The target is an endonuclease from Atlauavirus tusconc8, with this sequence: MPQKTDSLNASKSGQRFEVRGRELFERLGYPVLHLKKQFVERDLDYYKLFRISNHPFLELGYKNSFNVDGYSPDLKCILELKGTKQEAGTAQEKIGWDYWKIIEGVYATTGCHLLYIFQGCMEKHPCAIAFENQLKKSGVKGVTILKESEITKEVLDNLKKVCYNNRSV

The starting minibinder is: MDLEEEIEDVEEEIELMKEVIKFQAKRVKKNPSTFEKDLYFYLKMALRAEKRRLRRYRRMLRRERRQRRRR

In silico complex, binder last:
């Protein structure tokens, strides 16, 4: 088993899950952007794309962009990746922040569809189940909840047909 | 290199979270439902989690810089 010897202490579970999820998409043929320079390479303005411009107290333009765990240009989807190894970690603690952003329309203002992806122990965690149920009750649109273990190329190819075609106008 | 950019992003998000928490505190005063109170609590938990993440990233950056100096 690889140890935390010299990998810059990258053994923290939250960061490992984010990298793993982005690498999964890459392996399945869907590049994922997450660093601002990667957006520039594609002529995308990260700050304009993810600006919270329509919320009354966050109407400050470019500087008030929010951060995403990834963006798939081929799917036109934002990725949020939430994983844990059974401990109370940042994934469980951040679910309220993500819920707030979803309900307040932060993601919707981007015009991108949101893939909210549970990883590891989060896939069956009671808080993830409650989160999914609460989102369904809210009637919010533009969000698909996925379990990382169930993501295949076919799943992503089908998502591309739905998300890309529905957003082409 | 990428770690420096990640740190800046987390710092910006933390500042935004602080403003959102102030907003949610006012919302709870006006509409003190169980849901609004729970959301306020979870927003504060999320802020603490991001601060821990920032501390972790800063430690990683310091170690990375030490290794570069040693070659």
């Amino acid at each position: 088993m690889p140890q935390k010897t010299d990998s810059l202490n990258a053994s923290k579970s939250g960061q490992r899950f984010e990298v793993r999820g982005r690498e999964l998409f890459e392996r399945l043929g869907y590049p994922v952007l997450h660093l601002k320079k990667q957006f520039v390479e594609r002529d995308l303005d990260y700050y304009k794309l993810f600006r919270i411009s329509n919320h009354p107290f966050l109407e400050l333009g470019y500087k008030n962009s929010f951060n995403v765990d990834g963006y798939s240009p081929d799917l036109k989807c934002i990725l949020e990746l939430k994983g844990t190894k059974q401990e109370a970690g940042t994934a469980q603690e951040k679910i309220g922040w993500d819920y707030w952003k979803i309900i307040e329309g932060v993601y919707a203002t981007t015009g991108c569809h949101l893939l909210y992806i549970f990883q590891g122990c989060m896939e069956k965690h009671p808080c993830a189940i409650a989160f999914e149920n609460q989102l369904k009750k809210s009637g919010v649109k533009g969000v698909t909840i996925l379990k990382e273990s169930e993501i295949t190329k076919e799943v992503l190819d089908n998502l591309k047909k739905v998300c890309y075609n529905n957003r082409s106008v | 290199m990428d770690l420096e950019e990640e740190i800046e992003d987390v710092e910006e998000e933390i500042e935004l979270m602080k403003e959102v928490i102030k907003f949610q505190a006012k919302r709870v005063k006006k509409n003190p439902s169980t849901f609004e109170k729970d959301l306020y609590f979870y927003l504060k938990m999320a802020l603490r989690a991001e601060k821990r993440r920032l501390r972790r990233y800063r430690r990683m950056l310091r170690r990375e810089r030490r290794q570069r100096r040693r070659r």

All structures and binding effects described here, however plausible, are computed rather than measured.

Are p.Glu5His and p.Val20Tyr, made together in the binder, gain-of-affinity substitutions? No, they reduce predicted affinity. In the starting design, our template, Val20 on the first helix rests against the target's Phe57, Trp97 and Trp100, while Glu5 makes no lasting contact. The candidate has no reliable modelled placement. Tyrosine may crowd that aromatic patch, though the substitutions are not separated.

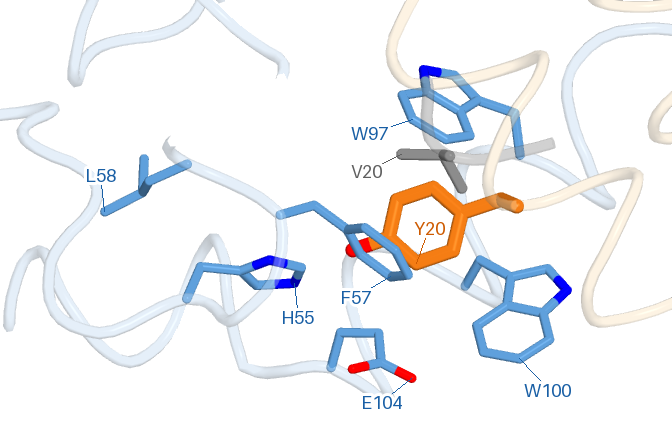
Close-up of p.Val20Tyr near Phe57, Trp97 and Trp100, with the old side chain gray, the new one orange and target residues blue. Throughout, dashed lines are the polar contacts of just the one model drawn; the text goes by what most predictions agree on, which may be fewer bonds.

Do p.Glu13Gln, p.Glu50Ile, p.Glu64Gly and p.Gln67Tyr make the binder stick better? No, predicted binding is worse, and the pose is uncertain. In the template, Glu13 hydrogen-bonds to the target's Trp97, and Glu50, on the second helix, forms a salt bridge with its Lys94. The other two positions have no steady partner. Isoleucine cannot form that bridge, which may contribute to the loss.

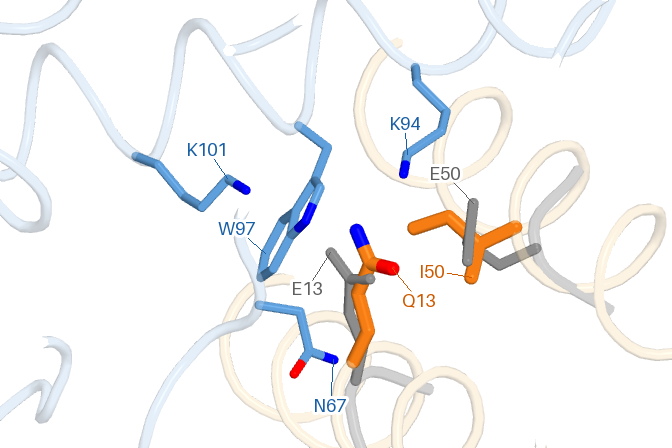
p.Glu13Gln and p.Glu50Ile, laid onto the template's pose, near target Lys94, Trp97 and Lys101.

Is complex formation favoured or disfavoured by p.Met60Glu? Neither; the prediction hardly changes, so the template stays. Met60 lies against the target's Leu8 and Asn9, whereas glutamate finds no regular partner in a shifted pose. The methionine's packing seems dispensable.

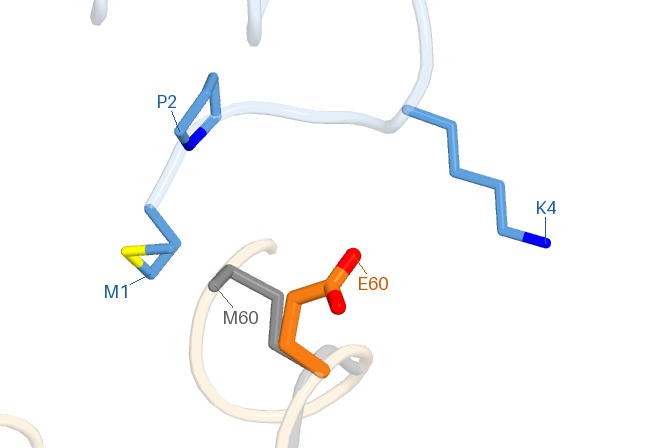
p.Met60Glu near target Met1, Pro2 and Lys4, with the old binder laid onto the new pose.

Does the pair p.Glu13Leu and p.Tyr42Lys bring a gain of affinity? No, predicted affinity falls sharply, and no dependable pose emerges. Leucine cannot keep Glu13's hydrogen bond to the target's Trp97. Lysine adds a positive charge where Tyr42 only grazes the target's Glu93 and Gly96. Either could be responsible.

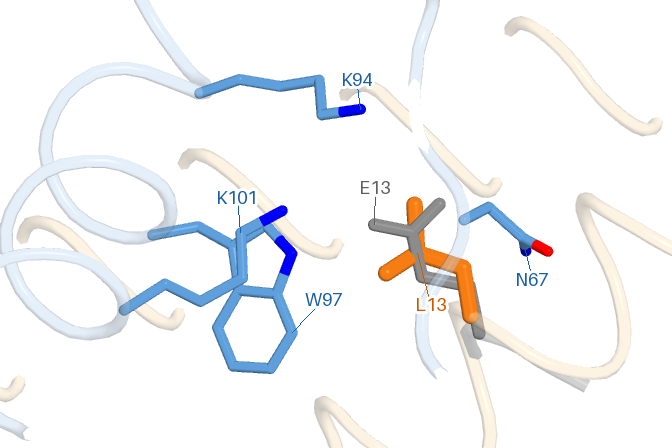
p.Glu13Leu, laid onto the template's pose, near target Asn67, Lys94, Trp97 and Lys101.

Would you expect p.Val20Met to help the binder hold on? It makes predicted binding worse and leaves the placement uncertain. Methionine is hydrophobic like valine, but longer. Together with the tyrosine candidate, this suggests limited room against the target's Phe57, Trp97 and Trp100.

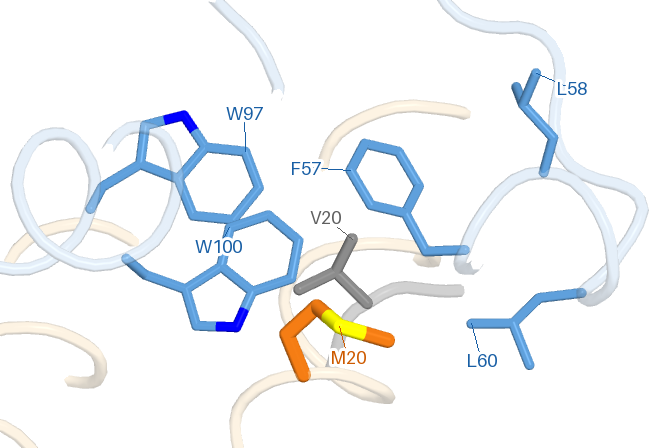
p.Val20Met among target Phe57, Leu58, Leu60, Trp97 and Trp100.

Do p.Asp2Glu, p.Met17Phe, p.Arg52Asn and p.Arg56Tyr favour or disfavour the complex? They strongly disfavour it in the prediction, which settles on no trustworthy pose. Asp2 and Arg56 have no steady contacts, but Met17 leans on the target's Trp97 and Arg52 pairs with its Glu93. A rigid ring at the former site or the lost charge at the latter could each be costly.

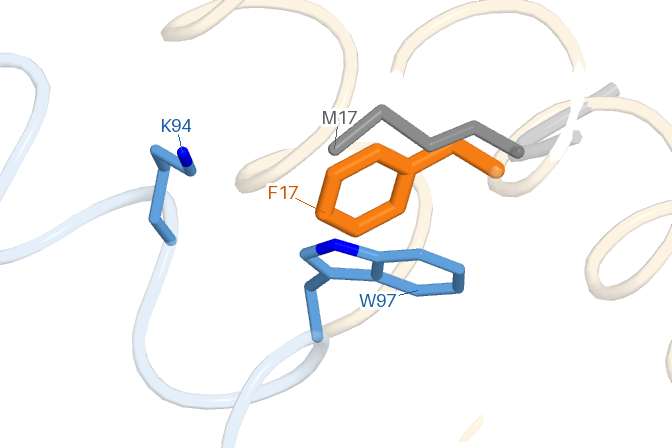
p.Met17Phe, laid onto the template's pose, beside target Lys94 and Trp97.

Is affinity gained with p.Glu5Ile, p.Glu12His, p.Met17Tyr and p.Phe23Met? No, computed affinity drops, and the binder cannot be placed with confidence. Of the original residues, only Met17 consistently touches the target, at Trp97. An aromatic ring may fit there less well than flexible methionine, although neither ring is tested alone.

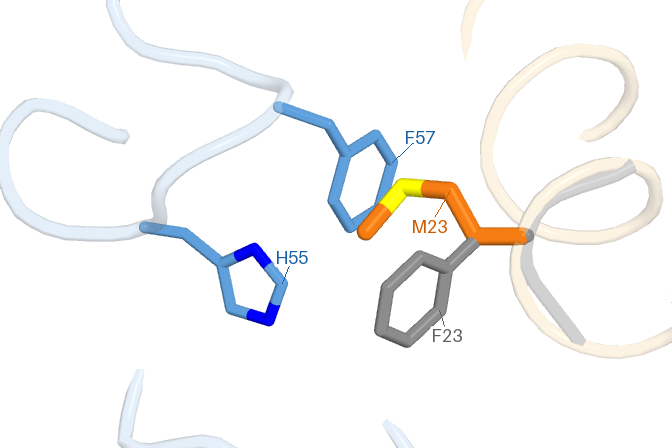
p.Phe23Met, laid onto the template's pose, near target His55 and Phe57.

Does p.Met45Lys tighten the binder's grip? No, predicted binding stays roughly where it was, and the template is kept. Met45 packs against the target's Glu93, which lysine only brushes despite its opposite charge. Elsewhere, the binder's Glu12 gains a salt bridge to target Lys63, while its Ala46 loses contact with target Glu93 and Lys94. Such changes may cancel out.

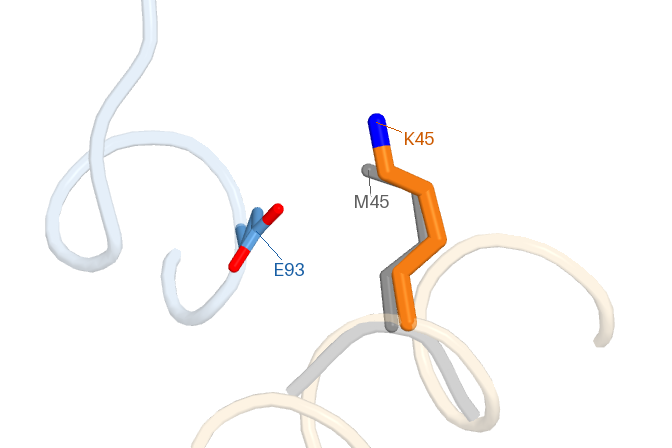
p.Met45Lys beside target Glu93.

Is the complex helped or hindered by p.Tyr42Trp? Neither; modelled binding is about the same, and the substitution is not kept. Like tyrosine, tryptophan merely skims the target's Glu93 and Gly96. The pose shifts and the binder's Phe23 reaches target Leu60, but the larger ring finds little to grip.

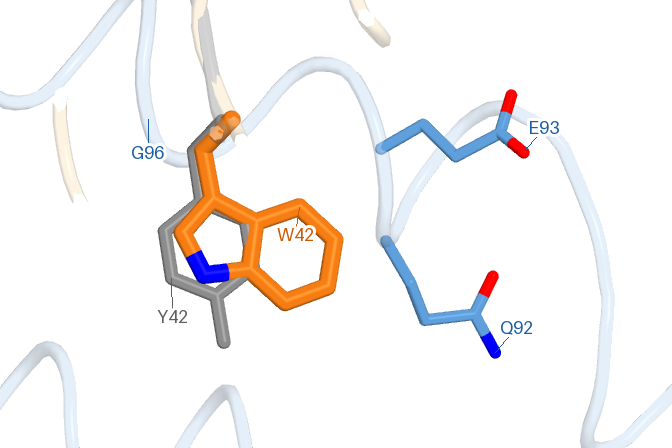
p.Tyr42Trp near target Gln92, Glu93 and Gly96.

Is p.Arg53Asp a gain-of-affinity substitution? Yes, predicted affinity improves, and this candidate becomes the template. Arg53 holds a positive charge close to the target's Lys94. Aspartate instead forms a salt bridge with that lysine and packs against target Thr90. As the pose adjusts, the binder's Ala49 also meets Lys94. Turning repulsion into attraction is the likely explanation.

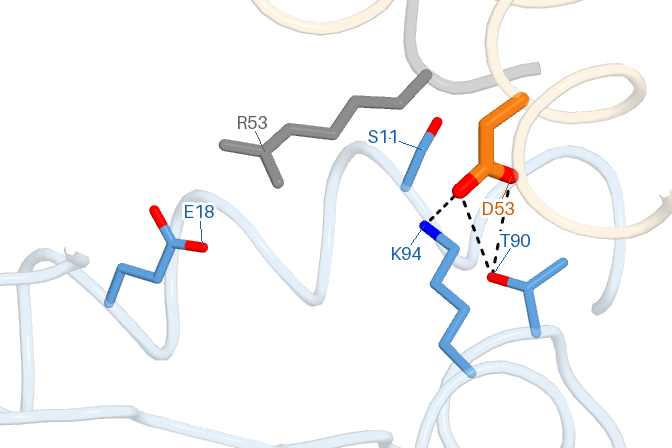
p.Arg53Asp with target Ser11, Glu18, Thr90 and Lys94.

Does p.Leu16Asn make the binder stick better? No, it makes predicted binding worse. Leu16, on the first helix, sits against the target's Phe57, Tyr62 and Trp97. Asparagine hydrogen-bonds to the target loop at Tyr62, Asn64 and the Ser65 backbone, but gives up Phe57 and Trp97. The binder shifts, and its Val20 also leaves Phe57. Here the new bonds apparently fail to repay the lost hydrophobic packing.

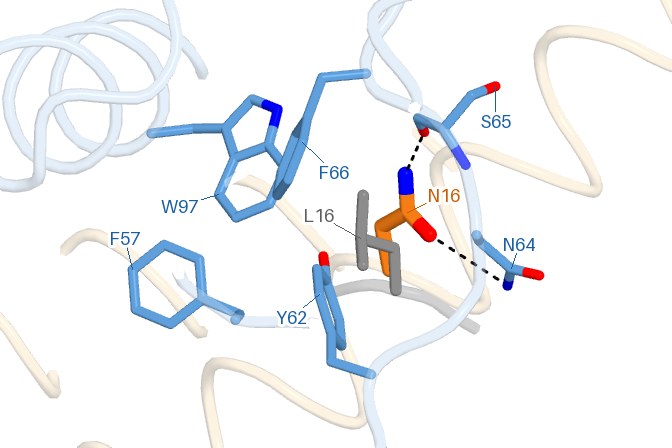
p.Leu16Asn among target Phe57, Tyr62, Asn64, Ser65 and Trp97.

Is complex formation favoured or disfavoured by p.Phe23Trp with p.Ala46Tyr? It is heavily disfavoured in the prediction, with no reliable pose. In the template, Phe23 contacts the target's Pro56 and Trp100, and little Ala46 tucks against its Lys94. Both replacements add bulk, so crowding is plausible, especially where a methyl group becomes a ring.

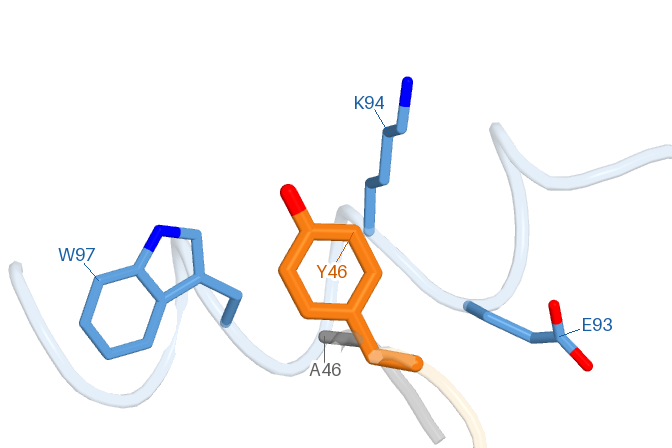
p.Ala46Tyr beside target Glu93, Lys94 and Trp97.

Do p.Tyr42Asp and p.Met60Asp raise affinity? Yes, predicted affinity improves, and both enter the template. Tyr42 makes only glancing contact and Met60 by now has no steady partner. Their replacements just graze the target's Gly96 and Ser11, respectively, so direct contacts do not explain the gain. Added negative charge may suit the lysines on this face of the target.

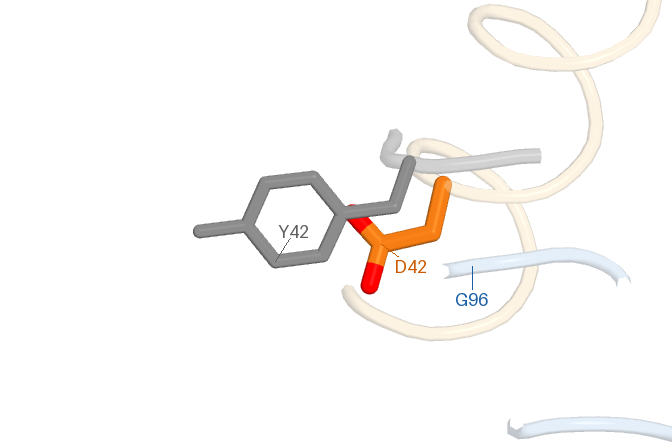
p.Tyr42Asp near target Gly96.

Will the binder hold better with p.Leu16Asn and p.Gln67Arg? No, predicted binding is much worse. Leu16 now nestles against the target's Ile52, Phe66 and Trp97, whereas asparagine touches only Tyr62. In the shifted pose, the binder's Asp9 loses target Lys36 and Asn67, and its Leu39 leaves target Tyr99. Binder position 67 has no steady contact either way, so suspicion falls on position 16.

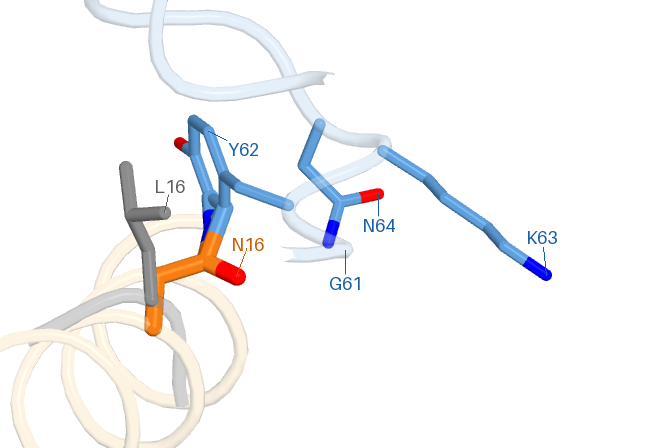
p.Leu16Asn near target Gly61, Tyr62, Lys63 and Asn64, with the old binder laid onto the new pose.

Does p.Leu16Asn alone favour or disfavour the complex on this template? It strongly disfavours it in the model, so the arginine is not needed for a large loss. Asparagine again bonds to the target's Tyr62, Asn64 and Ser65, while leucine's packing on Ile52, Phe66 and Trp97 disappears. The binder moves: Glu12 gains a salt bridge to target Arg51, but Asp9 loses its partners and Phe23 leaves target Trp100.

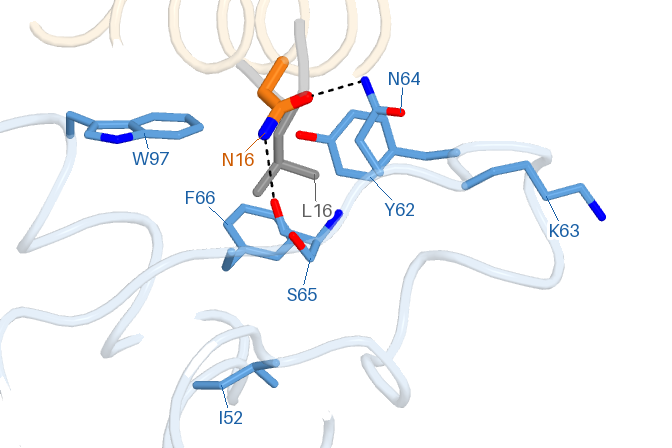
p.Leu16Asn with target Ile52, Tyr62, Asn64, Ser65, Phe66 and Trp97.

Is p.Leu43Gly a gain-of-affinity substitution? No, it greatly reduces predicted affinity. Leu43, on the second helix, packs against the target's Trp97 and Trp100. Glycine has no side chain to reach them, and the binder shifts, taking Phe23 off Trp100 too. This leucine looks like a hydrophobic anchor, and glycine may also loosen the helix.

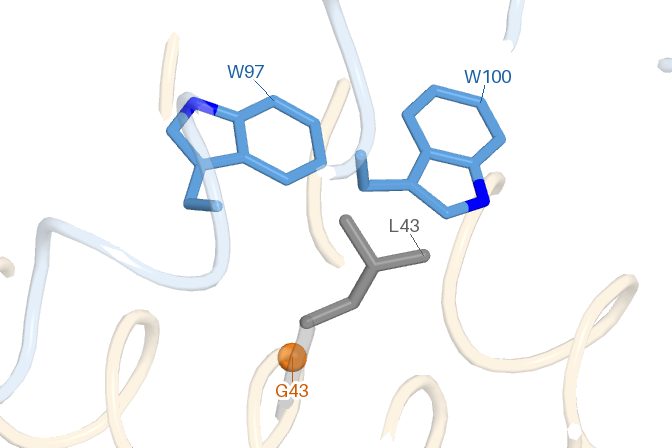
p.Leu43Gly opposite target Trp97 and Trp100.

Do p.Leu16Asn, p.Val20Gly, p.Phe35Glu and p.Met45Ile together make the binder stick better? Yes, they improve predicted binding, and all four join the template. Asn16 hydrogen-bonds to the target's Tyr62 and Ser65 backbone, and this time it also keeps the packing on Phe66 and Trp97. Gly20 only skims the two target tryptophans that valine packs against. Glu35 gives up phenylalanine's contact with target Ile103, while Ile45 preserves the contact with target Glu93. Removing valine, one helical turn from Asn16, may let the asparagine settle in, but no candidate isolates that effect.

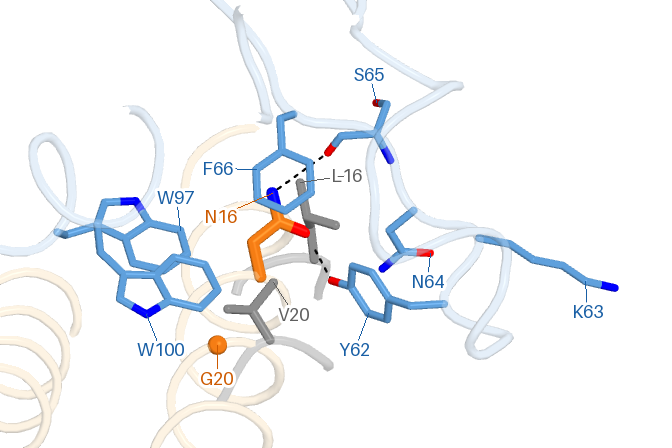
p.Leu16Asn and p.Val20Gly with target Tyr62, Ser65, Phe66, Trp97 and Trp100.

Is complex formation favoured or disfavoured by p.Glu6Met with p.Glu19Tyr? Favoured, according to the prediction, and both are kept. Glu6 hardly reaches the target's Gln15, whereas methionine packs on Lys12 and Gln15. Tyr19 retains glutamate's contact with target Tyr62 and adds Phe57. The binder's Glu12 and Arg56 also gain hydrogen bonds to target Asn67 and Ser11, respectively. Broader nonpolar packing probably helps, though each substitution's share is unknown.

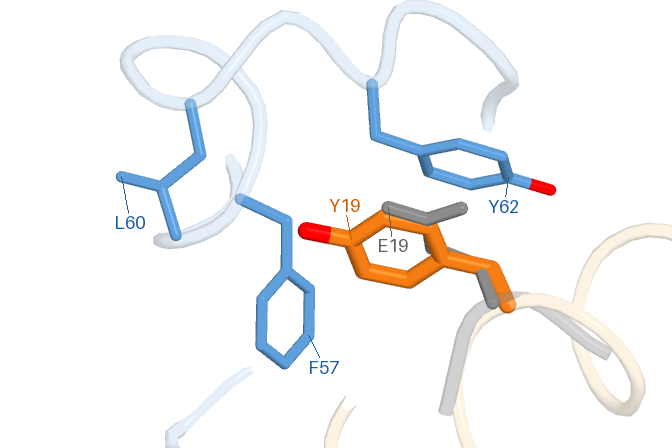
p.Glu19Tyr among target Phe57, Leu60 and Tyr62.

That candidate is the best overall, with a confidently modelled interface and far better predicted binding than the starting design. It carries p.Glu6Met, p.Leu16Asn, p.Glu19Tyr, p.Val20Gly, p.Phe35Glu, p.Tyr42Asp, p.Met45Ile, p.Arg53Asp and p.Met60Asp.

Its sequence is: MDLEEMIEDVEEEIENMKYGIKFQAKRVKKNPSTEEKDLYFDLKIALRAEKRDLRRYRRDLRRERRQRRRR

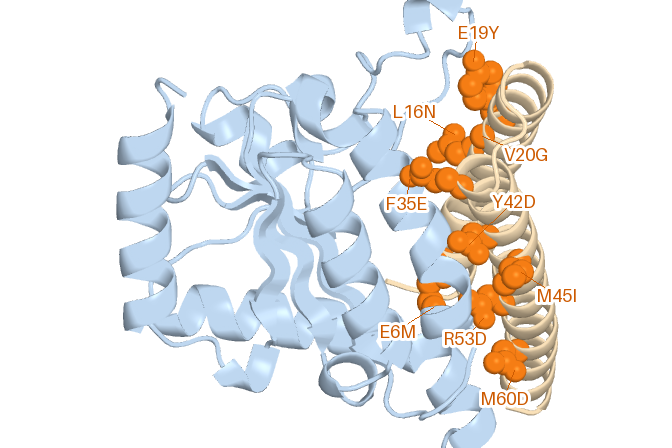
The final complex, with the target pale blue, the binder pale orange and side chains that differ from the start as orange spheres.

What, then, does this target want from a binder? The predictions favour hydrophobic cover for its Trp97 and Trp100, supplied by the binder's Leu43, with Met17, Phe23 and Leu39 alongside. Around the target's Lys94 they favour acidic side chains, Asp53 most clearly and probably Glu50. In the final model, binder Arg52 pairs with target Glu93, and binder Glu13 bonds to target Trp97 and Lys101. At the margins, the favoured design places Tyr19 against the target's Phe57 and Tyr62, Met6 against its Lys12 and Gln15, and aspartates at binder positions 42 and 60.

The predictions argue against positive charge beside target Lys94, stripping away Leu43 and enlarging binder position 20. Less certainly, they discourage rings at positions 17 and 46 and the loss of Glu13. At position 16 they prefer leucine to a lone change to asparagine, which appears in an improved design only alongside Gly20, Glu35 and Ile45. Its hydrogen bonds to the target's loop seem worthwhile only when the aromatic packing survives.